Q: The target is a single-stranded DNA-binding protein from Actinomycetes, with this sequence: MTDSTITVRGWLGADVQLRAAAGVPVASFRLACTPRRFNRRTETWSDGLTQWYTVSAWRGLADNCAASLRRGDPVVVHGRLEARTYVNANGVEVLSLEIDALHVGHDLSRGTTVFTRAPRSEPDTAASEAATPEAAA

The starting minibinder is: DNNKPLSEKQLELLKREFLKAMMKQLGDKYSEDDIREMVSAAVSLKRETHSEEEVIDFMAGMVDDEDAKELTKRFRKIFKKVQ

Predicted starting complex, target first:
Amino acid sequence: MTDSTITVRGWLGADVQLRAAAGVPVASFRLACTPRRFNRRTETWSDGLTQWYTVSAWRGLADNCAASLRRGDPVVVHGRLEARTYVNANGVEVLSLEIDALHVGHDLSRGTTVFTRAPRSEPDTAASEAATPEAAA
Amino acid sequence: DNNKPLSEKQLELLKREFLKAMMKQLGDKYSEDDIREMVSAAVSLKRETHSEEEVIDFMAGMVDDEDAKELTKRFRKIFKKVQ
């Protein structure tokens, strides 16, 4: 298993898709990142090719992304990078850059947000409070 | 909505025209680098999906409502000019 992580910033290409996989929430969105490149031939800076990432977020993060992010939003994503290949409808092998997100946030260099604290879910409360209450036993 | 692929020459013209429009509308609010990133992403979306409406929706989401209304008008005109 590779242990690669990545931090990228960019723009949401479309609204977040929220679904359930085996009863677990998962959110998916496309992130456009356009790096700057120095062209040695012309001695100028130019934009490189736009790189699209497919970002997946799970459980509470999935719900928060779906509630918080909209098409066009500027975001920063940190997570585990996986490069996958698949064969498209035309029989051509295509590379997909996928991030299993650990952290997602709006890029505040590009604007402001209003933070709303998420309500506690029952699993988080049970796990944090019930785990090894040694003094109580 | 016009879903026909554009040639690379048409995409380059689209990029140039989008940049002019966005610099004019957003230059006081966003850095030139940000505007160039927005334009590059919009053109890439057109190349990938061929959809004018997806590009307009993407652009409209990147800016406030007032700018989105004006830029939508300009982008529609630019698409007609490029074709």
């Amino acid at each position: 298993m590779t242990d690669s992580t990545i931090t990228v910033r960019g723009w949401l290409g479309a609204d977040v898709q929220l679904r359930a996989a085996a009863g677990v929430p998962v959110a998916s969105f496309r992130l456009a990142c356009t790096p700057r490149r120095f062209n040695r031939r012309t001695e100028t800076w130019s934009d490189g090719l736009t790189q699209w990432y497919t970002v997946s977020a799970w459980r509470g993060l999935a719900d928060n992304c779906a509630a918080s992010l909209r098409r066009g939003d500027p975001v920063v994503v940190h997570g585990r990078l996986e490069a996958r290949t698949y064969v498209n409808a035309n029989g051509v092998e295509v590379l997909s850059l996928e991030i299993d997100a650990l952290h997602v946030g709006h890029d505040l260099s590009r604007g402001t947000t209003v933070f709303t604290r998420a309500p506690r879910s029952e699993p988080d409360t049970a796990a944090s409070e019930a785990a090894t209450p040694e003094a109580a036993a | 909505d016009n879903n026909k692929p554009l040639s690379e020459k048409q995409l380059e013209l689209l990029k140039r025209e989008f940049l002019k429009a966005m610099m004019k509308q957003l230059g006081d609010k966003y850095s030139e680098d940000d505007i160039r990133e927005m334009v590059s992403a919009a053109v890439s979306l057109k190349r990938e999906t061929h959809s004018e409406e997806e590009v307009i929706d993407f652009m409209a989401g990147m800016v406030d409502d007032e700018d989105a209304k004006e830029l939508t008008k300009r982008f529609r005109k630019i698409f007609k000019k490029v074709q």

All structures and binding effects here, however plausible, are computed rather than measured.

Binder Leu11, in helix 1, has no lasting contact with the target. Would Leu11→Phe strengthen the binder's grip?

A: Yes, it is predicted to strengthen binding, and this mutant becomes the current lead. Phe11 makes no lasting contact either, so the interface doesn't explain the gain. The larger ring may improve the binder's own packing.

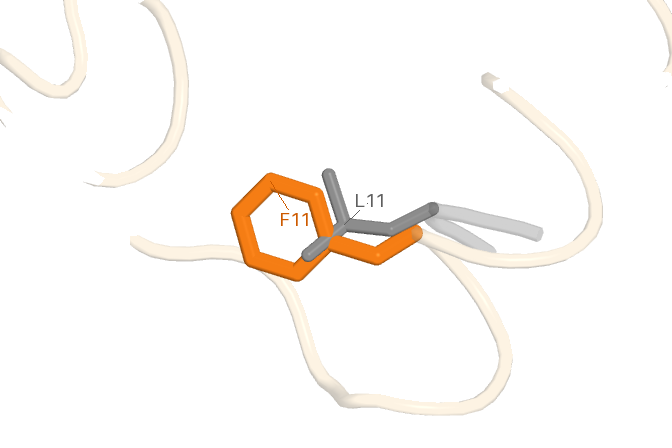
Leu11→Phe, with the old side chain gray and the new one orange; target residues, blue in close-ups, are too distant to appear. In every panel, a dashed line is a polar contact in that particular model; the text follows the consensus of the predictions, so the two can differ.

Q: Binder Ala41, in helix 2, grazes target Ala32, Thr50 and Trp52. Is binding worse or better with Ala41→Val?

A: Worse, by prediction. Valine rests against target Ala32 and Trp52, and binder Glu37 now meets target Trp11, but binder Ser40 loses a hydrogen bond to target Thr50. The extra bulk may nudge the helix out of position.

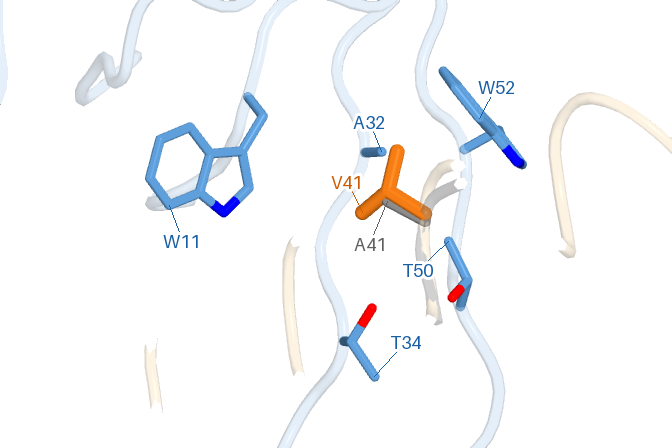
Ala41→Val with target Trp11, Ala32, Thr34, Thr50 and Trp52.

Q: At that same lightly touching position, is the Ala41→Tyr mutant a weaker or stronger partner?

A: Much weaker, the predictions suggest. No reliable bound arrangement emerges, so there are no new contacts to describe. A large aromatic ring probably cannot fit where the helix runs so close to the target.

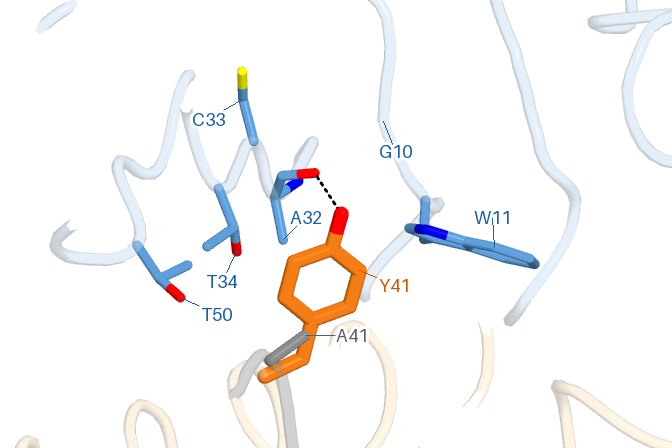
Ala41→Tyr with target residues including Trp11, Ala32, Thr34 and Thr50.

Q: Binder His50 sits in a loop and doesn't consistently touch the target. Would His50→Asn tighten the grip?

A: No, predicted binding stays roughly where it was, and the current lead keeps histidine. Asparagine doesn't engage the target either, which may be why exchanging these polar residues matters little.

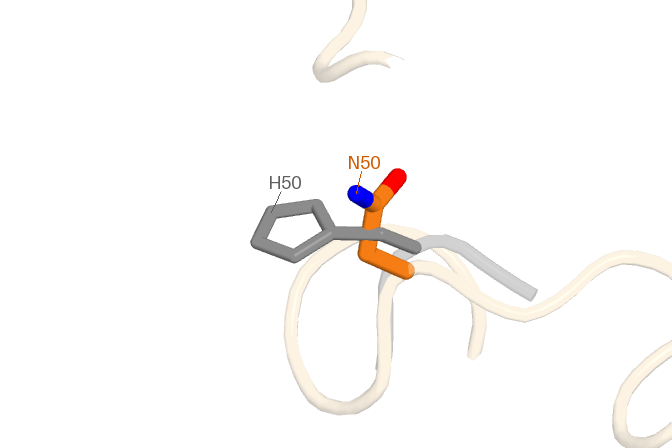
His50→Asn, with no target residue near enough to draw.

Q: Binder Ser44, in helix 2, lies against target Thr50 and hydrogen-bonds to target Trp52. Is binding worse or better with Ser44→Gln?

A: Far worse, as modelled. Glutamine touches both residues, but the hydrogen bond to Trp52 disappears, as does one between binder Ser40 and target Thr50. Although also polar, glutamine is probably too long to place its amide where the serine hydroxyl sits.

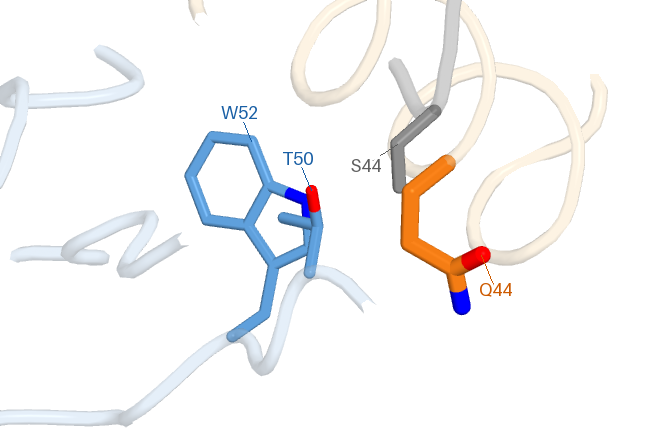
Ser44→Gln beside target Thr50 and Trp52.

Q: Binder Met38, in helix 2, leans on target Trp11. Does Met38→Phe make a weaker or stronger partner?

A: A weaker one is predicted. Phenylalanine still meets target Trp11, and binder Glu37 now does too, but binder Ser40 gives up a hydrogen bond to target Thr50. A rigid ring may adapt to the tryptophan less readily than flexible methionine.

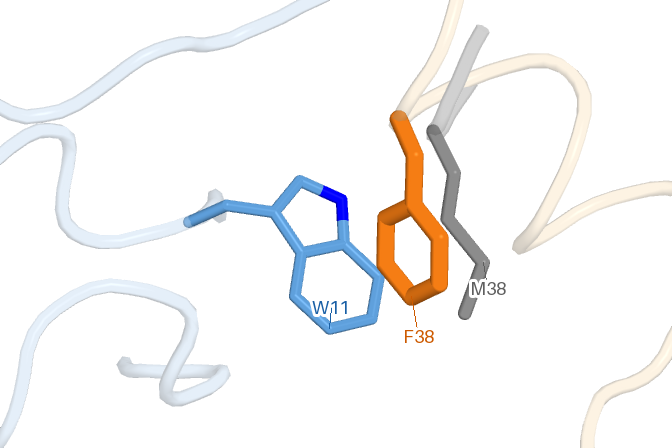
Met38→Phe beside target Trp11.

Q: Binder Leu45, also in helix 2, rests on target Trp52. Would Leu45→Tyr strengthen the hold?

A: No, computed binding is about the same, so leucine stays. Tyrosine keeps the Trp52 contact, touches target Gly13 and hydrogen-bonds to its backbone, while binder Phe58 also reaches target Trp52. The cost of stripping water from the hydroxyl may offset these additions.

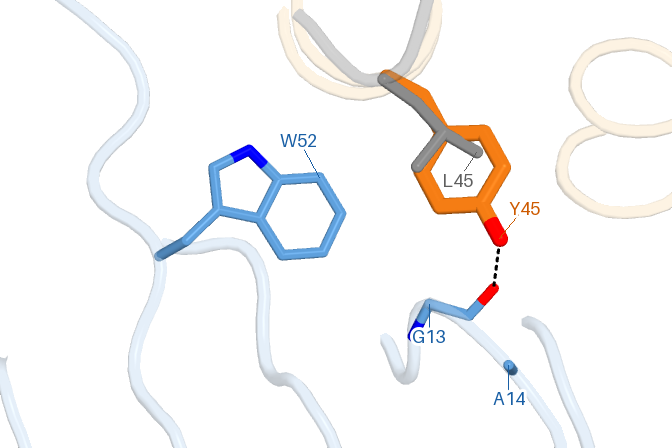
Leu45→Tyr with target Gly13, Ala14 and Trp52.

Q: Binder Glu37, in helix 2, forms a salt bridge with target Arg110. Is binding worse or better with Glu37→Trp?

A: Much worse in the predictions, which cannot place this mutant on the target with confidence. Tryptophan removes the negative charge that pairs with arginine and adds considerable bulk, and either change could be responsible.

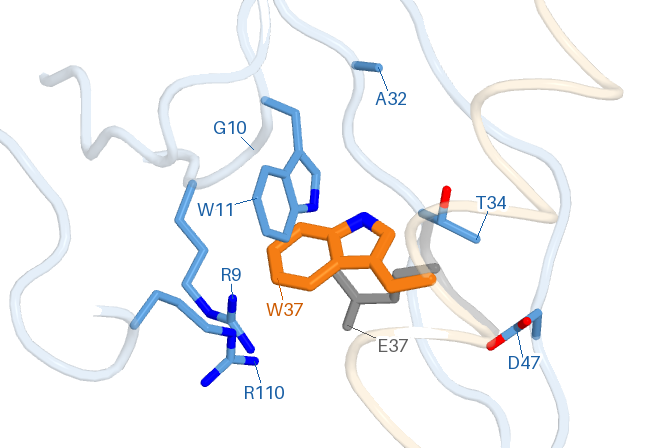
Glu37→Trp with target residues including Arg9, Trp11, Thr34 and Arg110.

Q: Binder Ala42 lies in helix 2 without a persistent target contact. Is the Ala42→Leu mutant a weaker or stronger partner?

A: Stronger, it appears from the predictions, so the current lead now carries Leu11→Phe/Ala42→Leu. Leucine doesn't steadily engage the target itself, but binder Phe58 gains contact with target Trp52. Leucine may fill space within the binder and so support the residues that face the target.

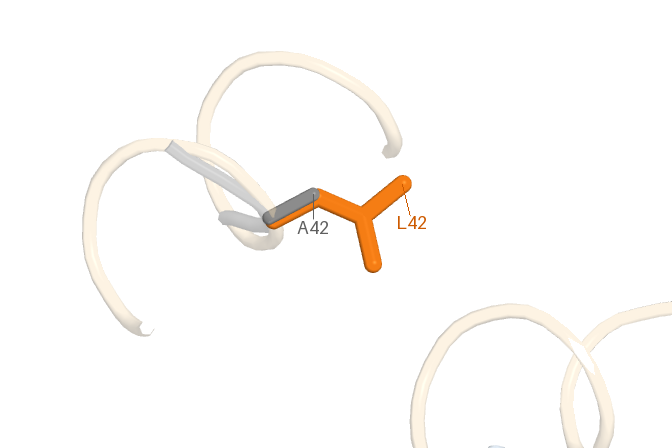
Ala42→Leu, with no target residue close enough to show.

Q: In this new lead, binder Ala41 brushes target Ala32, Thr34, Thr50 and Trp52. Would Ala41→Val improve the grip here?

A: No, it greatly weakens the predicted grip. Valine presses on target Ala32, while binder Ser40 loses a hydrogen bond to target Thr50 and binder Asp57 stops packing against target Arg71. Losses on separate helices suggest that the branched side chain shifts the whole binder.

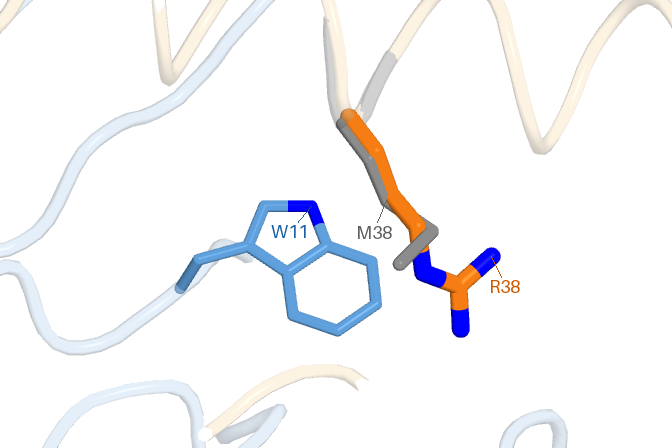
Met38→Arg beside target Trp11.

Q: Take those two positions in their proper order against the Leu11→Phe/Ala42→Leu lead: Met38→Arg comes just before that valine mutant. With binder Met38 resting on target Trp11, is binding worse or better with arginine?

A: Worse, by prediction. Arginine still lies against Trp11, but binder Ser40 loses a hydrogen bond to target Thr50. Its long chain may partly mimic methionine, while its positive charge probably suits this arginine-bearing surface poorly. Neither it nor the Ala41→Val that follows is kept.

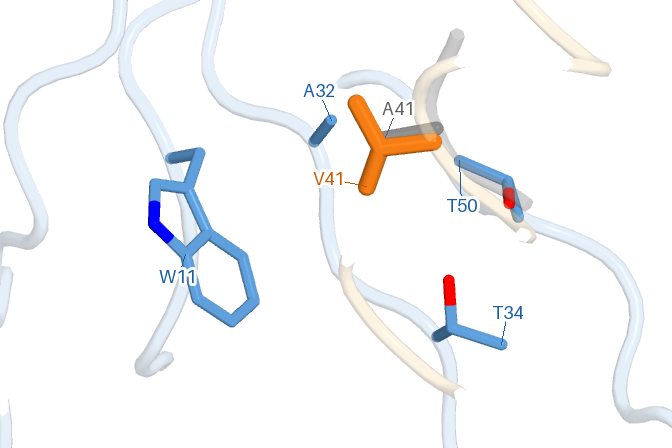
Ala41→Val with target Trp11, Ala32, Thr34 and Thr50.

Q: Binder Arg36, in helix 2, only skims target Asp47. Is the Arg36→Val mutant a weaker or stronger partner?

A: Apparently neither, as modelled, and arginine stays. Valine has no lasting target contact. Despite the opposite charges, the glancing encounter with Asp47 seems to contribute little.

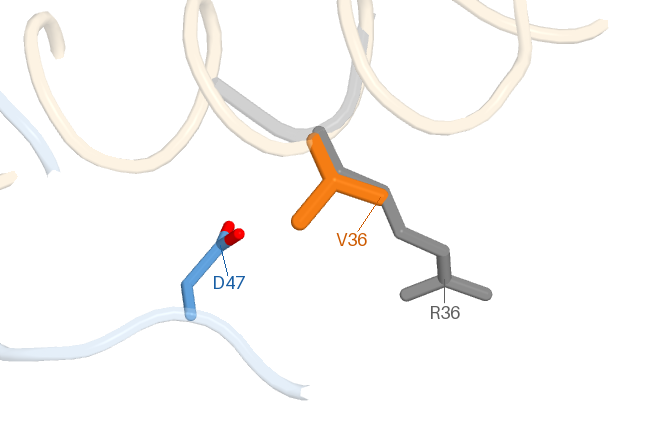
Arg36→Val with target Asp47.

Q: Binder Phe58, in helix 3, spreads over target Trp11, Leu12, Gly13, Trp52 and Gly72. Would Phe58→Met strengthen binding?

A: No, expected binding hardly moves, and phenylalanine remains. Methionine packs against just Trp11 and Gly13 of that patch. A sizeable nonpolar side chain appears sufficient, even without a ring.

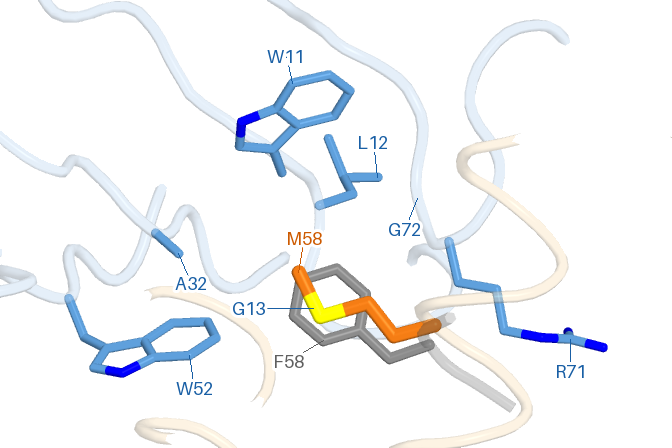
Phe58→Met with target residues including Trp11, Leu12, Gly13, Trp52 and Gly72.

Q: Binder Gly61, in helix 3, lightly touches target Arg71, Gly72 and Asp73. Is binding worse or better with Gly61→Gln?

A: Far worse, the predictions say. Glutamine lies against target Arg71, but binder Asp57 loses both its packing and its backbone hydrogen bond with that arginine. A hydrogen bond from binder Ser40 to target Thr50 also goes. Glycine's lack of a side chain probably permits a close approach that glutamine blocks.

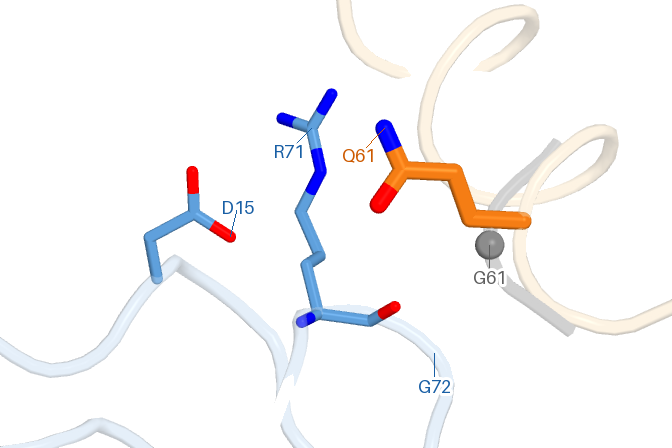
Gly61→Gln with target Asp15, Arg71 and Gly72.

Q: Returning to binder Met38 and its contact with target Trp11, does Met38→Ile give a weaker or stronger partner?

A: A much weaker one, by prediction. Isoleucine still touches Trp11, so the contacts don't explain the drop. Its shorter shape, branched near the backbone, may fit the site or the helix less well.

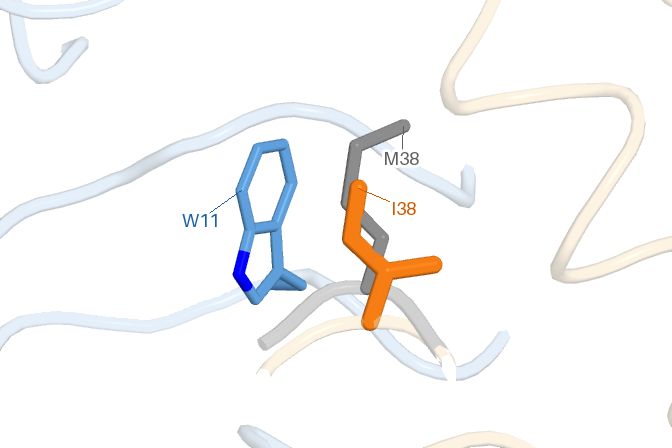
Met38→Ile beside target Trp11.

Q: Binder Phe58 covers the patch around target Trp11, Gly13 and Trp52. Would Phe58→Ala firm up the grip?

A: No, it sharply weakens the modelled grip. Alanine only grazes target Gly13, Arg71 and Gly72. Binder Ser44 gains packing with target Trp52, but binder Ser40 loses its hydrogen bonds to target Thr50. Since methionine is tolerated, the likely problem is lost nonpolar bulk.

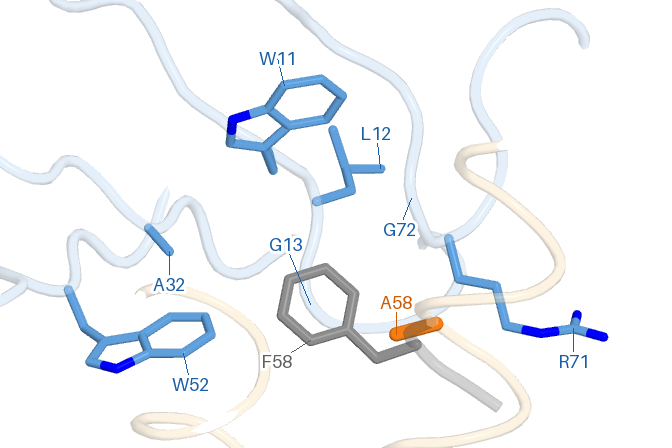
Phe58→Ala with target residues including Trp11, Gly13, Trp52, Arg71 and Gly72.

Q: Binder Ser44 touches target Thr50 and hydrogen-bonds to target Trp52. Is binding worse or better with Ser44→Ala?

A: Worse, as computed. Alanine contacts both but has no hydroxyl to bond with Trp52, and binder Ser40 loses a hydrogen bond to target Thr50. Together with the glutamine result, this suggests that small size and a well-placed hydroxyl both matter.

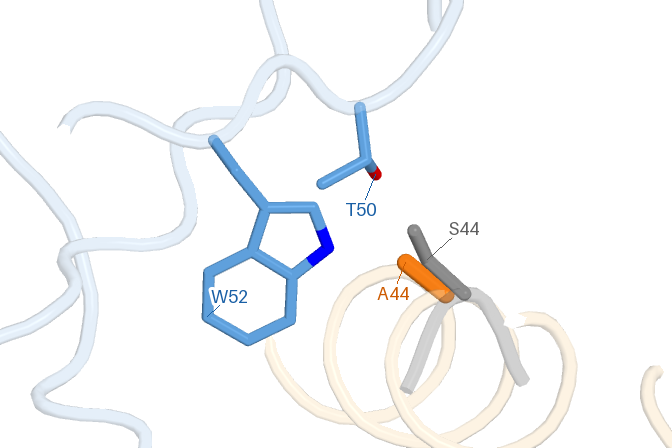
Ser44→Ala beside target Thr50 and Trp52.

Q: Binder Ala41 sits just within reach of target Ala32, Thr34, Thr50 and Trp52. Is the Ala41→Leu mutant a weaker or stronger partner?

A: Far weaker in the predictions, with no trustworthy placement on the target. Leucine generally suits helices, so crowding is the likelier cause, as with valine and tyrosine.

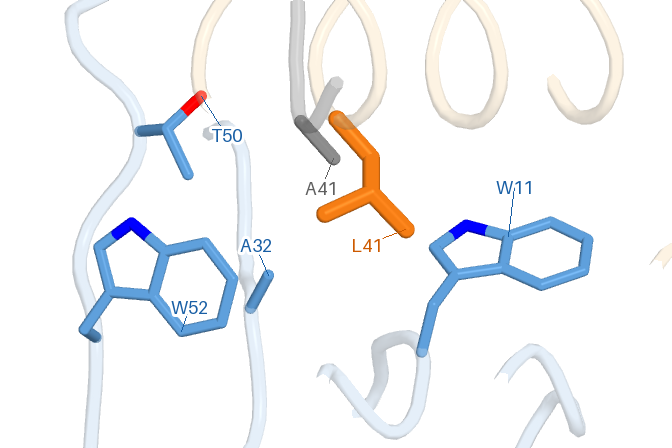
Ala41→Leu with target Trp11, Ala32, Thr50 and Trp52.

Q: Would Met38→Glu, replacing the binder methionine that lies on target Trp11, strengthen the hold?

A: No, predicted binding is much weaker, and the bound arrangement is uncertain. A short, charged side chain is probably a poor cover for the tryptophan's nonpolar face.

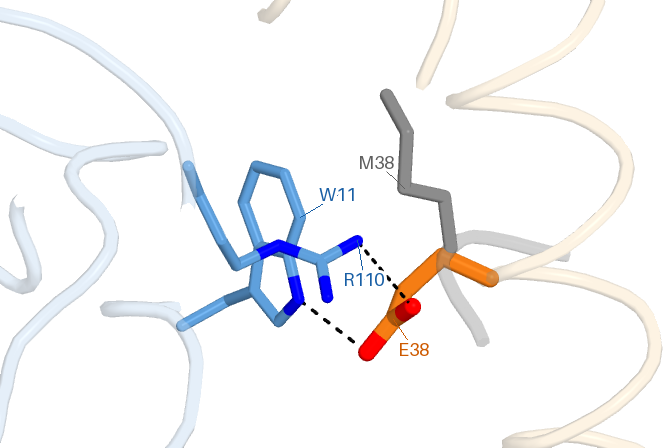
Met38→Glu with target Trp11 and Arg110.

Q: Which design comes out best overall?

A: The Leu11→Phe/Ala42→Leu mutant, which is predicted to bind far better than the starting design and has a confidently modelled interface. Its sequence is: DNNKPLSEKQFELLKREFLKAMMKQLGDKYSEDDIREMVSALVSLKRETHSEEEVIDFMAGMVDDEDAKELTKRFRKIFKKVQ

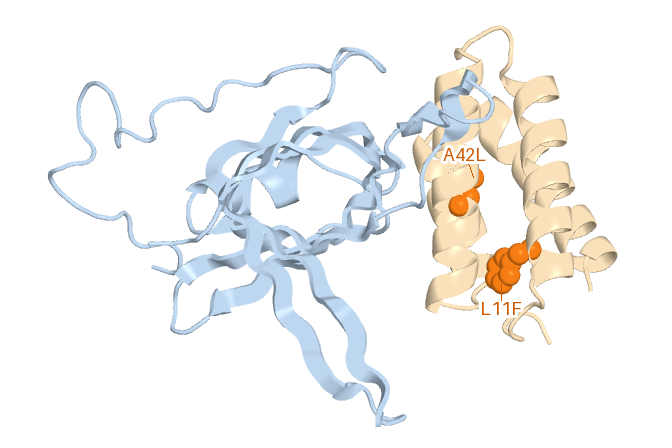
The final complex, with the target pale blue, the binder pale orange, and the Leu11→Phe/Ala42→Leu side chains as orange spheres.

Q: What does this target want from a binder?

A: The predictions favor nonpolar cover for target Trp11 and Trp52, supplied by binder Met38, Leu45, Phe58 and Met62 in helices 2 and 3. Position 38 prefers methionine over every replacement tried. Position 45 tolerates tyrosine, and position 58 accepts methionine but not alanine.

Around that patch, they favor acidic residues facing the target's arginines: binder Asp34 pairs with Arg110, Glu37 with Arg9 and Arg110, and Glu48 with Arg30. Binder Asp57 makes a backbone hydrogen bond with target Arg71, while binder Ser40 and Ser44 hydrogen-bond to target Thr50 and Trp52, respectively.

They disfavor enlarging binder Ala41 or Gly61, giving up the Ser44 hydroxyl, or trading Glu37 for a bulky aromatic. Both predicted gains come from larger nonpolar residues at binder positions 11 and 42, which lack steady target contact and may support the interface from within.